# A nanobody against the helical face of a Bacillaceae group-specific protein

A threonine, able both to hydrogen-bond and to pack through its methyl group, sat where two nanobody loops met the target, a group-specific protein from Bacillaceae. Beside it lay a patch of leucines bordered by charged side chains. All structures and outcomes here were computed, and no affinity was measured.

Target sequence: MMNKDGYRLRKIQGLAQEIMDEVNRHSMEEVDLELLHLVIDNLSRAVVDVTDPSGSYSIDYLERKVSDAHTLLMKRGS

Starting nanobody: QVQLQESGGGLVQAGGSLRLSCAASGSSIKDLLVGWYRQAPGKQREFVAISLDGRTAYAGSVKGRFTISRDNAKNTVYLQMNSLEPEDTAVYYCNVNILNIDYWGQGTQVTVSA

The predicted pose of the binder on its target:
Amino acid sequence: MMNKDGYRLRKIQGLAQEIMDEVNRHSMEEVDLELLHLVIDNLSRAVVDVTDPSGSYSIDYLERKVSDAHTLLMKRGS
Amino acid sequence: QVQLQESGGGLVQAGGSLRLSCAASGSSIKDLLVGWYRQAPGKQREFVAISLDGRTAYAGSVKGRFTISRDNAKNTVYLQMNSLEPEDTAVYYCNVNILNIDYWGQGTQVTVSA
């Protein structure tokens, strides 16, 4: 948690918090429904990977999925 | 360090079709968020189409007329534009996003005459 992986997880957490904050704003009605579907799909894929019963997940994959969801919502919405 | 090169733009009559291509180099686009955007004179750049993980999304104004696709073997993204209207006139840009960083091509002009 105090190595490079710990810093990456903290960064990813920050991105997820920004997504949560944006979803709770009243301006979400301007976001295209197809874009919202992709946001949900990306976050769901991240959760599926993180909860792998084998205990094996990819920080690279998690970062990519959360970053893509963030981009879709924050930079492509509207 | 992905680099993007658009092609396929040009002048076409209303009702016509064009196919835009975007060749990527420097990185595989297979798992990347890719898309097409456009900017008409005096307007802000606007979303046209995106593709990620076998799913797509389109701006309402182009749904049913435009189709984004990709060929991972050629590392290339396409935009098939059918039933073109004068309002589709713009510079079209290819985009790839990697970890919140946008990479853009230089754009290709599409002009639709009445």

Numbering runs sequentially along each chain, without an antibody scheme. The threonine was target T71, contacted by binder L33 in CDR1 and by N97 and N100 in CDR3. The binder's CDR2 covered target L35, L38 and L72 and placed D53 near target D41 and K65. Each trial modified the parent, meaning the best design up to that point.

## Trial 1: D53E and A57L

The predicted effect of D53E and A57L on binding was neutral, and the parent stayed. The longer E53 kept the salt bridge to target K65, added one to R45 and no longer crowded D41. L57 covered target E34 and L35 as alanine had. Losses elsewhere, including the backbone hydrogen bond between binder Y58 and target E34, may have offset any gain.

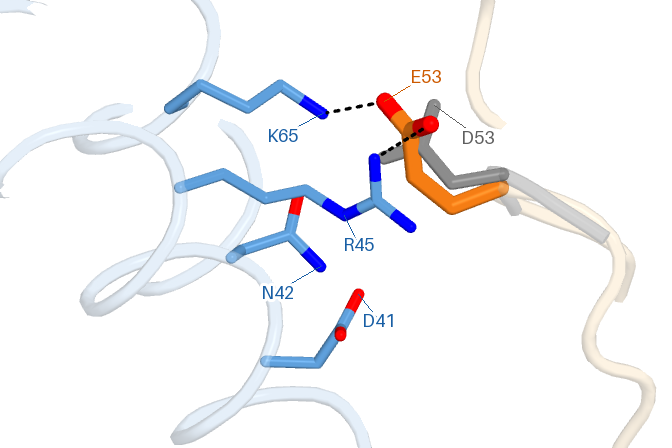
D53E beside target D41, N42, R45 and K65, with the old side chain gray, the new one orange and target residues blue. Only one of the repeated predictions is pictured each time, with dashes for its possible hydrogen bonds; only those that persist from model to model count as bonds in the text.

## Trial 2: D53L, L99M and D102N

The variant with D53L, L99M and D102N was predicted to bind far more weakly. The model could not place it reliably, so there were no new contacts to read. Removing the acids that had paired with target K65 and R76 was a plausible cause, but no swap could be singled out.

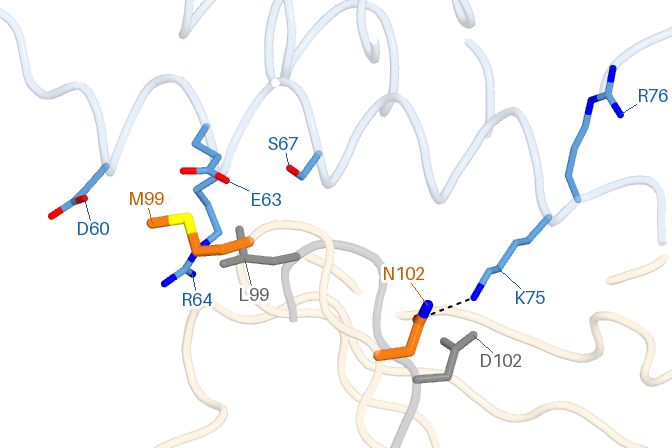
L99M and D102N with target E63, R64, K75 and R76.

## Trial 3: D53N and N100E

D53N and N100E boosted predicted affinity, and both were carried forward. D53 had bridged to target K65 at the price of lying near another acid, D41. The neutral N53, whose amide both donates and accepts hydrogen bonds, bonded to target D41, N42 and K65 and rested against R45.

E100 gave up the asparagine's bond to target T71 but hydrogen-bonded to S67 and H70 and formed a salt bridge with K75. Both swaps looked chemically useful, though their contributions could not be separated.

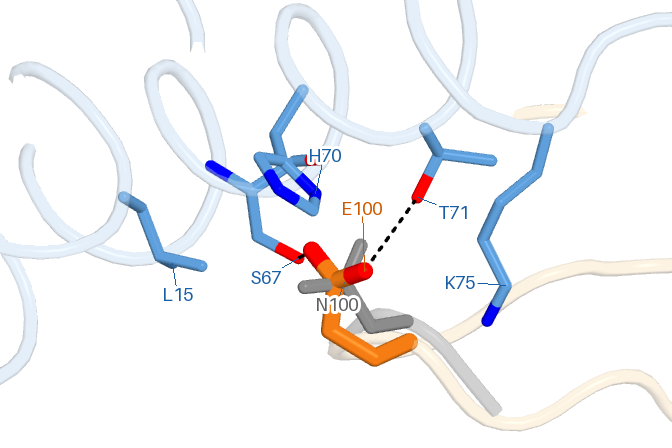
N100E with target S67, H70, T71 and K75.

## Trial 4: L99Y and D102G

The effect of L99Y and D102G on modelled binding was detrimental. Y99 spread from target E63 onto R64 and S67, but binder N97 lost its hold on target T71, and E100 its backbone bond to target S67. Position 102 had no stable partner before or after. Either the ring's bulk or glycine's flexibility could have unsettled CDR3.

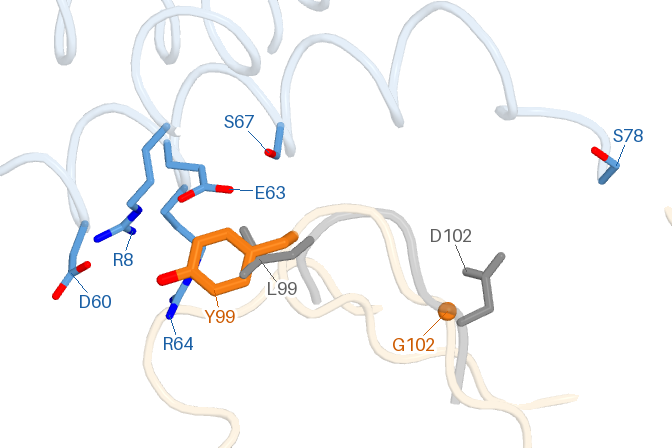
L99Y and D102G with target E63, R64 and S67.

## Trial 5: R55Y and N97H

The R55Y and N97H variant came out as strongly affinity-lowering in the prediction. Y55 stayed on target L38 but exchanged D41 for H37. H97 kept target T71 and added a hydrogen bond to S67, while binder E100 lost its bonds to target S67 and H70. The histidine may have competed with its neighbor for the serine.

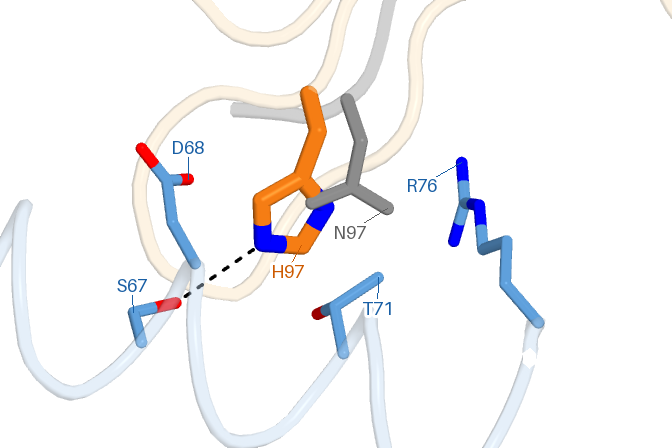
N97H with target S67, D68 and T71.

## Trial 6: R55Y and L99M

R55Y and L99M compromised predicted affinity. Y55 kept the arginine's packing against target L38 and D41 and added H37, while M99 reached target R64 as well as E63. With nothing visibly lost, the contacts did not explain the decline.

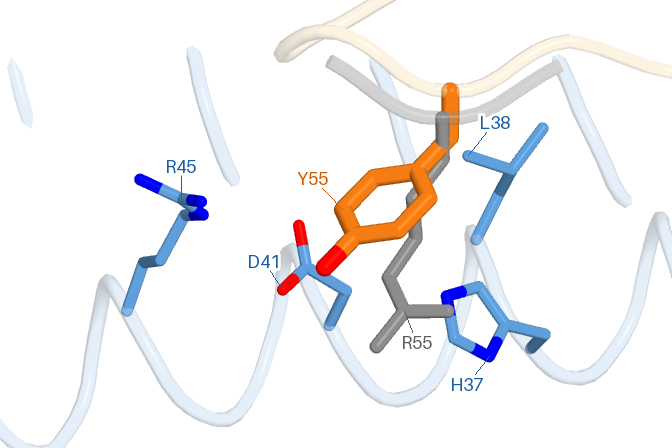
R55Y with target H37, L38 and D41.

## Trial 7: L52A, N53Y and Y58H

The computed effect of L52A, N53Y and Y58H was severely detrimental. A52 touched target L38 instead of D68. Y53 replaced the asparagine's hydrogen-bond network with a bond to target D68 and packing against N42, and H58 lost the backbone bond to target E34. Binder I50 also left target L35 and L38, suggesting that CDR2 had shifted as a whole.

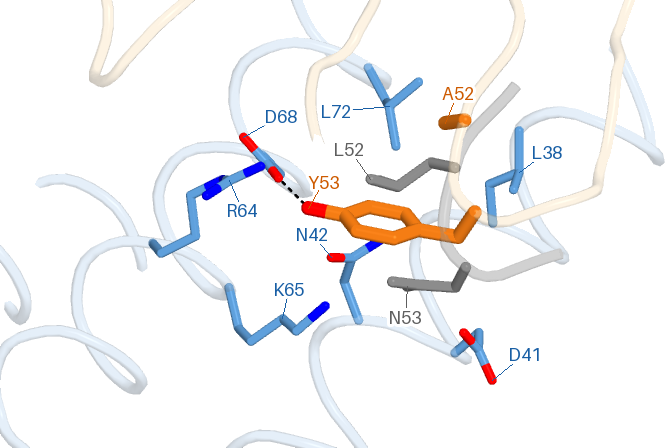
N53Y and L52A with target L38, D41, N42, K65 and D68.

## Trial 8: D31T, N53D and E100D

The variant carrying D31T, N53D and E100D was predicted to lose a great deal of affinity. T31 gained a backbone bond to target R64, but D53 again put an acid beside target D41. D100 retained only a backbone bond to target S67, losing H70 and K75. Aspartate is a methylene shorter than glutamate and probably lacked the reach.

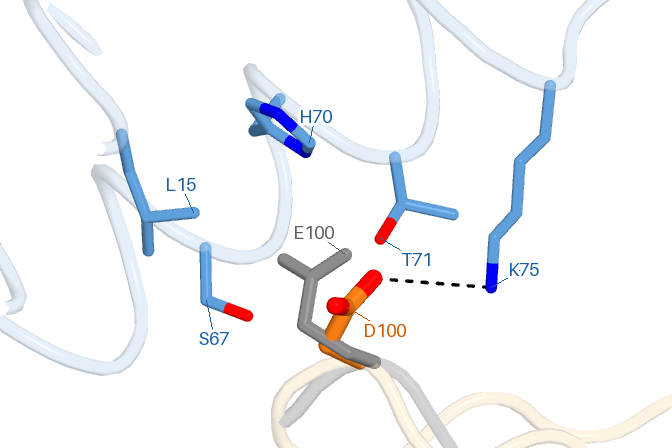
E100D with target S67, H70 and K75.

## Trial 9: L99F and E100L

L99F and E100L weakened modelled binding. F99 added target R64 to the existing contact with E63. L100 lay against target L15, S67 and H70, but the glutamate's hydrogen bonds and salt bridge were gone. Nonpolar contact seemed a poor substitute, although the phenylalanine may have shared the blame.

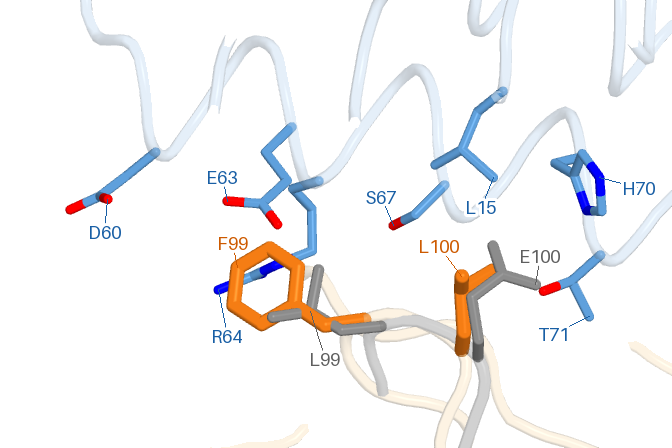
E100L and L99F with target L15, E63, R64, S67 and H70.

## Trial 10: I50V, N53Y and Y58F

The effect of I50V, N53Y and Y58F on predicted binding was unfavorable. V50 touched target L72 instead of L35 and L38, and F58 lacked the backbone bond to target E34. Y53 bonded only to target K65. As in trial 7, a large ring with a distant hydroxyl did not reproduce the compact amide's network.

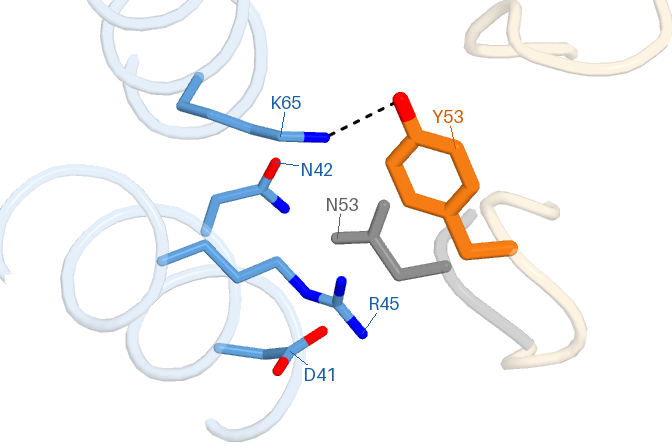
N53Y with target D41, N42, R45 and K65.

## Trial 11: R55S and L99R

The R55S and L99R variant was computed to be affinity-lowering. The short S55 gave up the arginine's packing against target L38 and D41. R99 turned the contact with target E63 into a salt bridge but approached the positive target R8, which may have cancelled the benefit. Binder E100 also lost its backbone bond to target S67.

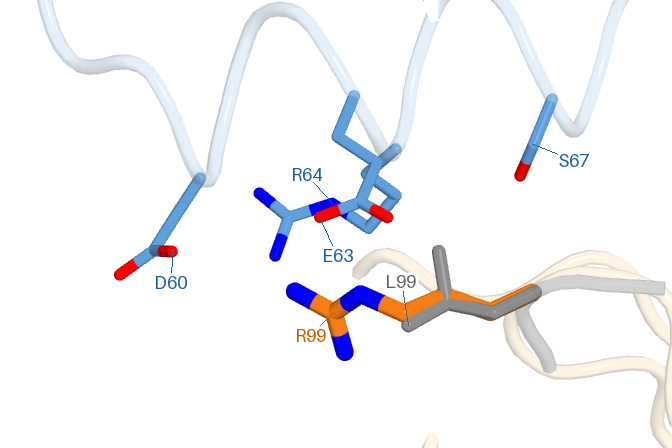
L99R with target D60, E63, R64 and S67.

## Trial 12: I50V, L52V and R55K

I50V, L52V and R55K raised predicted affinity, and this variant became the parent. Both valines only grazed the target, whereas I50 had packed against target L35 and L38, and L52 against target D68. K55 kept the arginine's contacts with target L38 and D41.

Other binder residues took up the vacated surface: L33 met target D68, F47 met target L35, and A57 met target L38. Smaller side chains may have let the nanobody settle more snugly, outweighing the lost salt bridge between binder K63 and target D32.

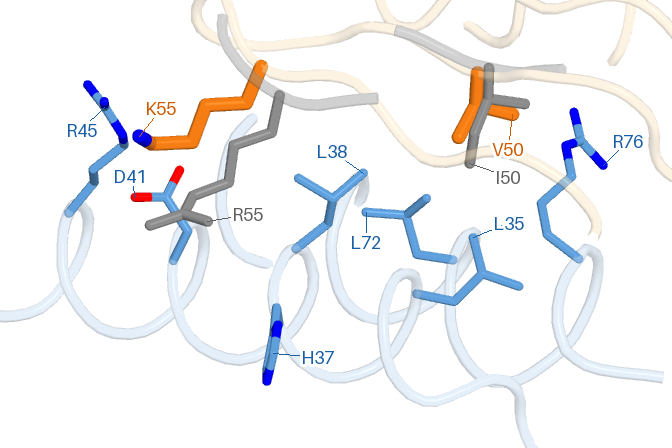
R55K and I50V with target L35, L38, D41 and L72.

## Trial 13: N53R, T56K and L99I

The predicted effect of N53R, T56K and L99I was strongly detrimental. R53 paired with target D41 but brought positive charge close to R45 and K65, the mirror image of aspartate's problem. Position 56 remained peripheral, and I99 added contact with target R64. Binder K55, A57 and Y58 all lost contacts, consistent with a disturbed CDR2.

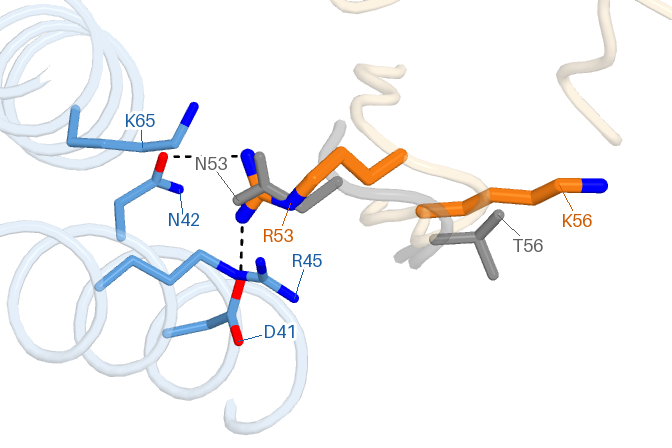
N53R and T56K with target D41, N42, R45 and K65.

## Trial 14: L33T, N97S and D102G

The variant with L33T, N97S and D102G was modelled as a much weaker binder. L33 had spanned target D68, T71 and L72, whereas threonine offered only a hydrogen bond to D68. S97 hardly reached target T71, and G102 lost the salt bridge that D102 made with target K75 in this parent. Together, the smaller residues probably stripped too much contact from this helix.

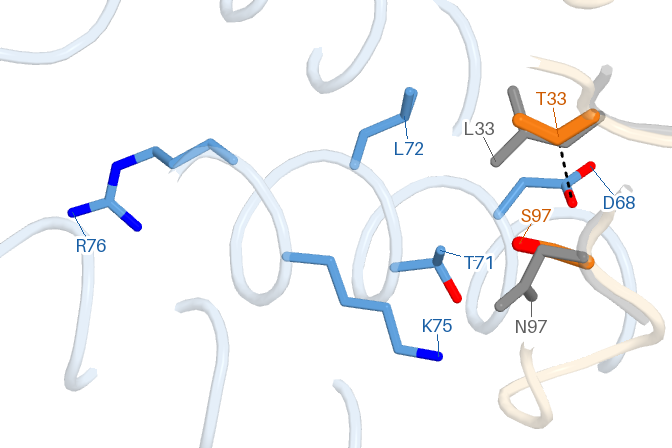
L33T and N97S with target D68, T71 and L72.

## Trial 15: L32Q, T56I and N95E

L32Q, T56I and N95E reduced expected affinity. Positions 32 and 56 had little contact before or after, while E95 gained a salt bridge to target K75 where asparagine had had no stable partner. The contacts did not account for the loss.

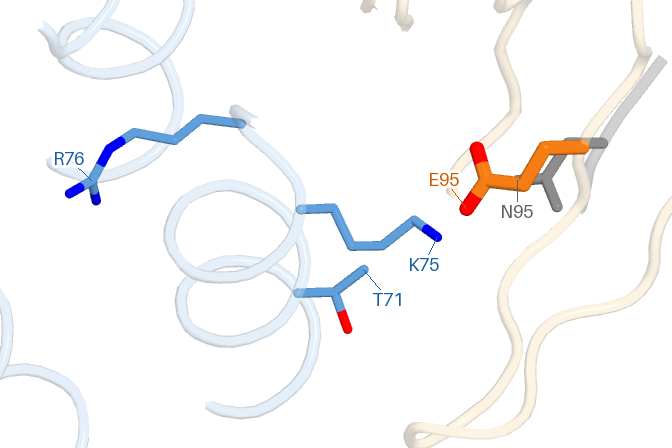
N95E with target T71, K75 and R76.

## Trial 16: K55D, Y58F and D102L

The effect of K55D, Y58F and D102L on computed binding was neutral, so the parent was retained. D55 kept target L38 but left D41, and F58 preserved the backbone bond to target E34, which needs no hydroxyl. L102 gave up the salt bridge to target K75. New hydrogen bonds from binder N97 to target S67 and D68 may have compensated.

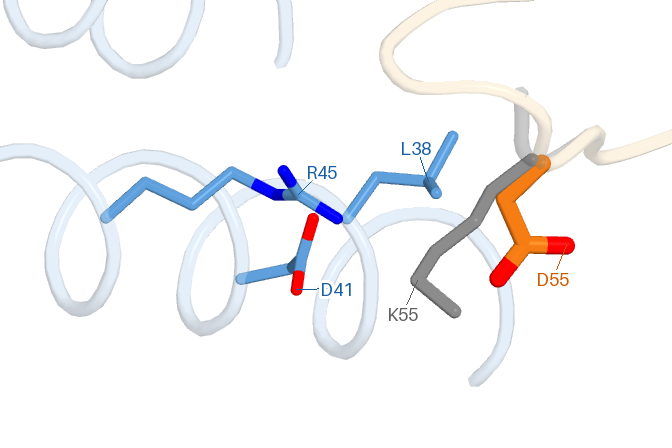
K55D with target L38, D41 and R45.

## Trial 17: L32W and N97Y

The L32W and N97Y variant was predicted to be affinity-lowering. W32 packed against target R64, which leucine had only brushed. Y97 still touched target T71 but hydrogen-bonded to S67 instead. Binder E100 lost a bond to that serine, as in trial 5, and L33 came away from target D68 and T71. The added bulk apparently displaced existing contacts.

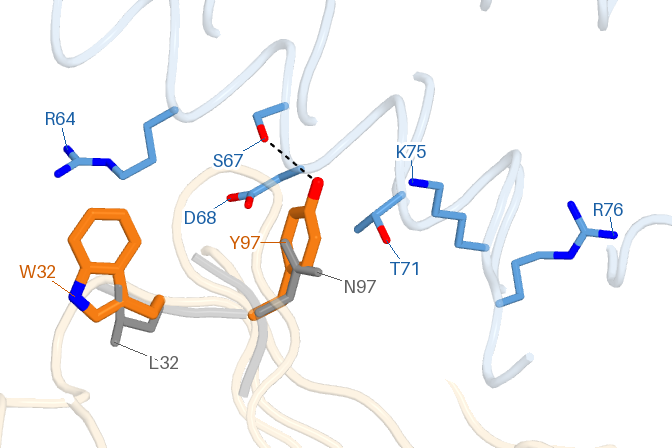
N97Y and L32W with target R64, S67, D68 and T71.

## Trial 18: Y58T and E100Q

Y58T and E100Q spared predicted affinity but were not carried forward. T58 kept the backbone bond to target E34. Q100 reproduced the glutamate's contacts with target L15, S67 and H70 and added a bond to T71. E100 had no salt bridge in this parent, so length and hydrogen bonding seemed to matter more than charge.

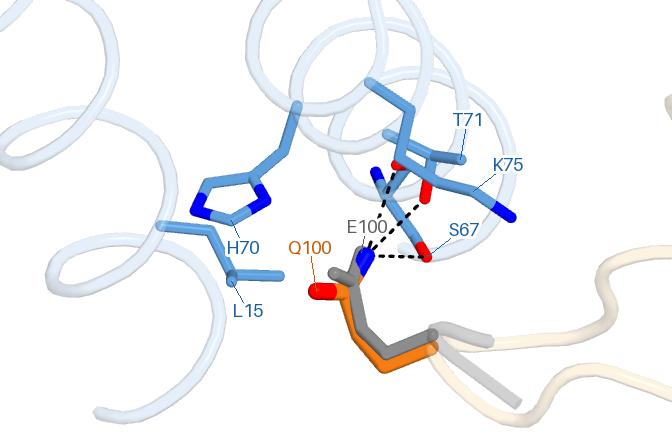
E100Q with target L15, S67, H70 and T71.

## Trial 19: A57P and D102Y

The effect of A57P and D102Y on modelled binding was severely detrimental. P57 covered target E34, L35 and L38 just as alanine had. Y102 traded the salt bridge for packing against target T71 and K75 and a hydrogen bond to T71, and binder K63 stopped packing against target E34. These changes hardly explained so large a drop, though proline might have strained the backbone.

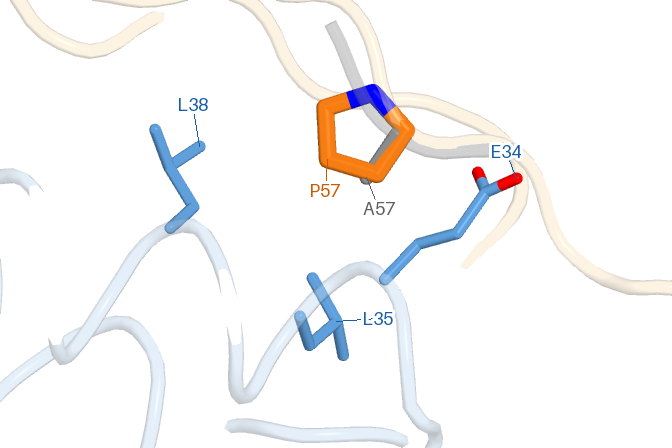
A57P with target E34, L35 and L38.

## The final design: I50V, L52V, D53N, R55K and N100E

The best design came from trial 12 and included the swaps from trial 3. It was predicted to bind far better than the start, with moderate confidence in the modelled interface.

Final sequence: QVQLQESGGGLVQAGGSLRLSCAASGSSIKDLLVGWYRQAPGKQREFVAVSVNGKTAYAGSVKGRFTISRDNAKNTVYLQMNSLEPEDTAVYYCNVNILEIDYWGQGTQVTVSA

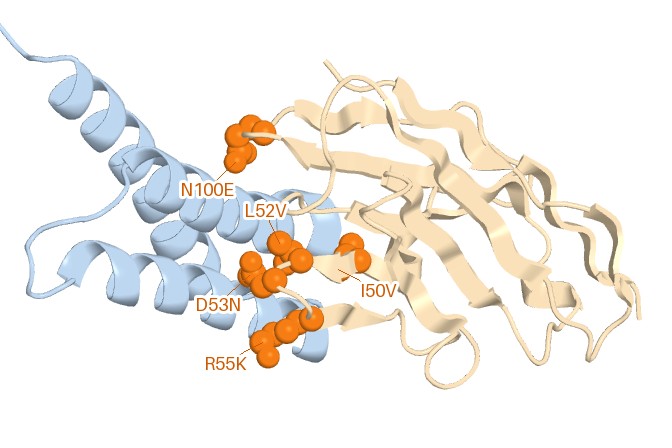
The final complex, with the target pale blue, the binder pale orange and side chains that differ from the start as orange spheres.

## What the predictions favored

At binder position 53, the predictions favored a small neutral amide, able to bond with target D41, N42 and K65 without repelling either charge. At position 100 they favored glutamate or glutamine, long and polar enough to hydrogen-bond to target S67 and H70. Binder L33 and N97 held the helix around target T71, pairing a hydrophobic side chain with a compact polar one.

Around the target's leucine patch, the preferred binder combination was small: valines at 50 and 52 and alanine at 57, with K55 lying across target L38. Position 58 worked through its backbone and tolerated phenylalanine or threonine in the final parent, while the charges at 55 and 102 were replaceable in one combination.

The designs that fared worse suggested avoiding tyrosine, arginine or aspartate at 53, rings at 97, aspartate or leucine at 100, tyrosine at 55 and proline at 57. Every variant that replaced binder L99 also fell behind. Because swaps always came in groups, these preferences remain inferences, but added contacts often failed to improve predicted binding when neighboring residues lost theirs.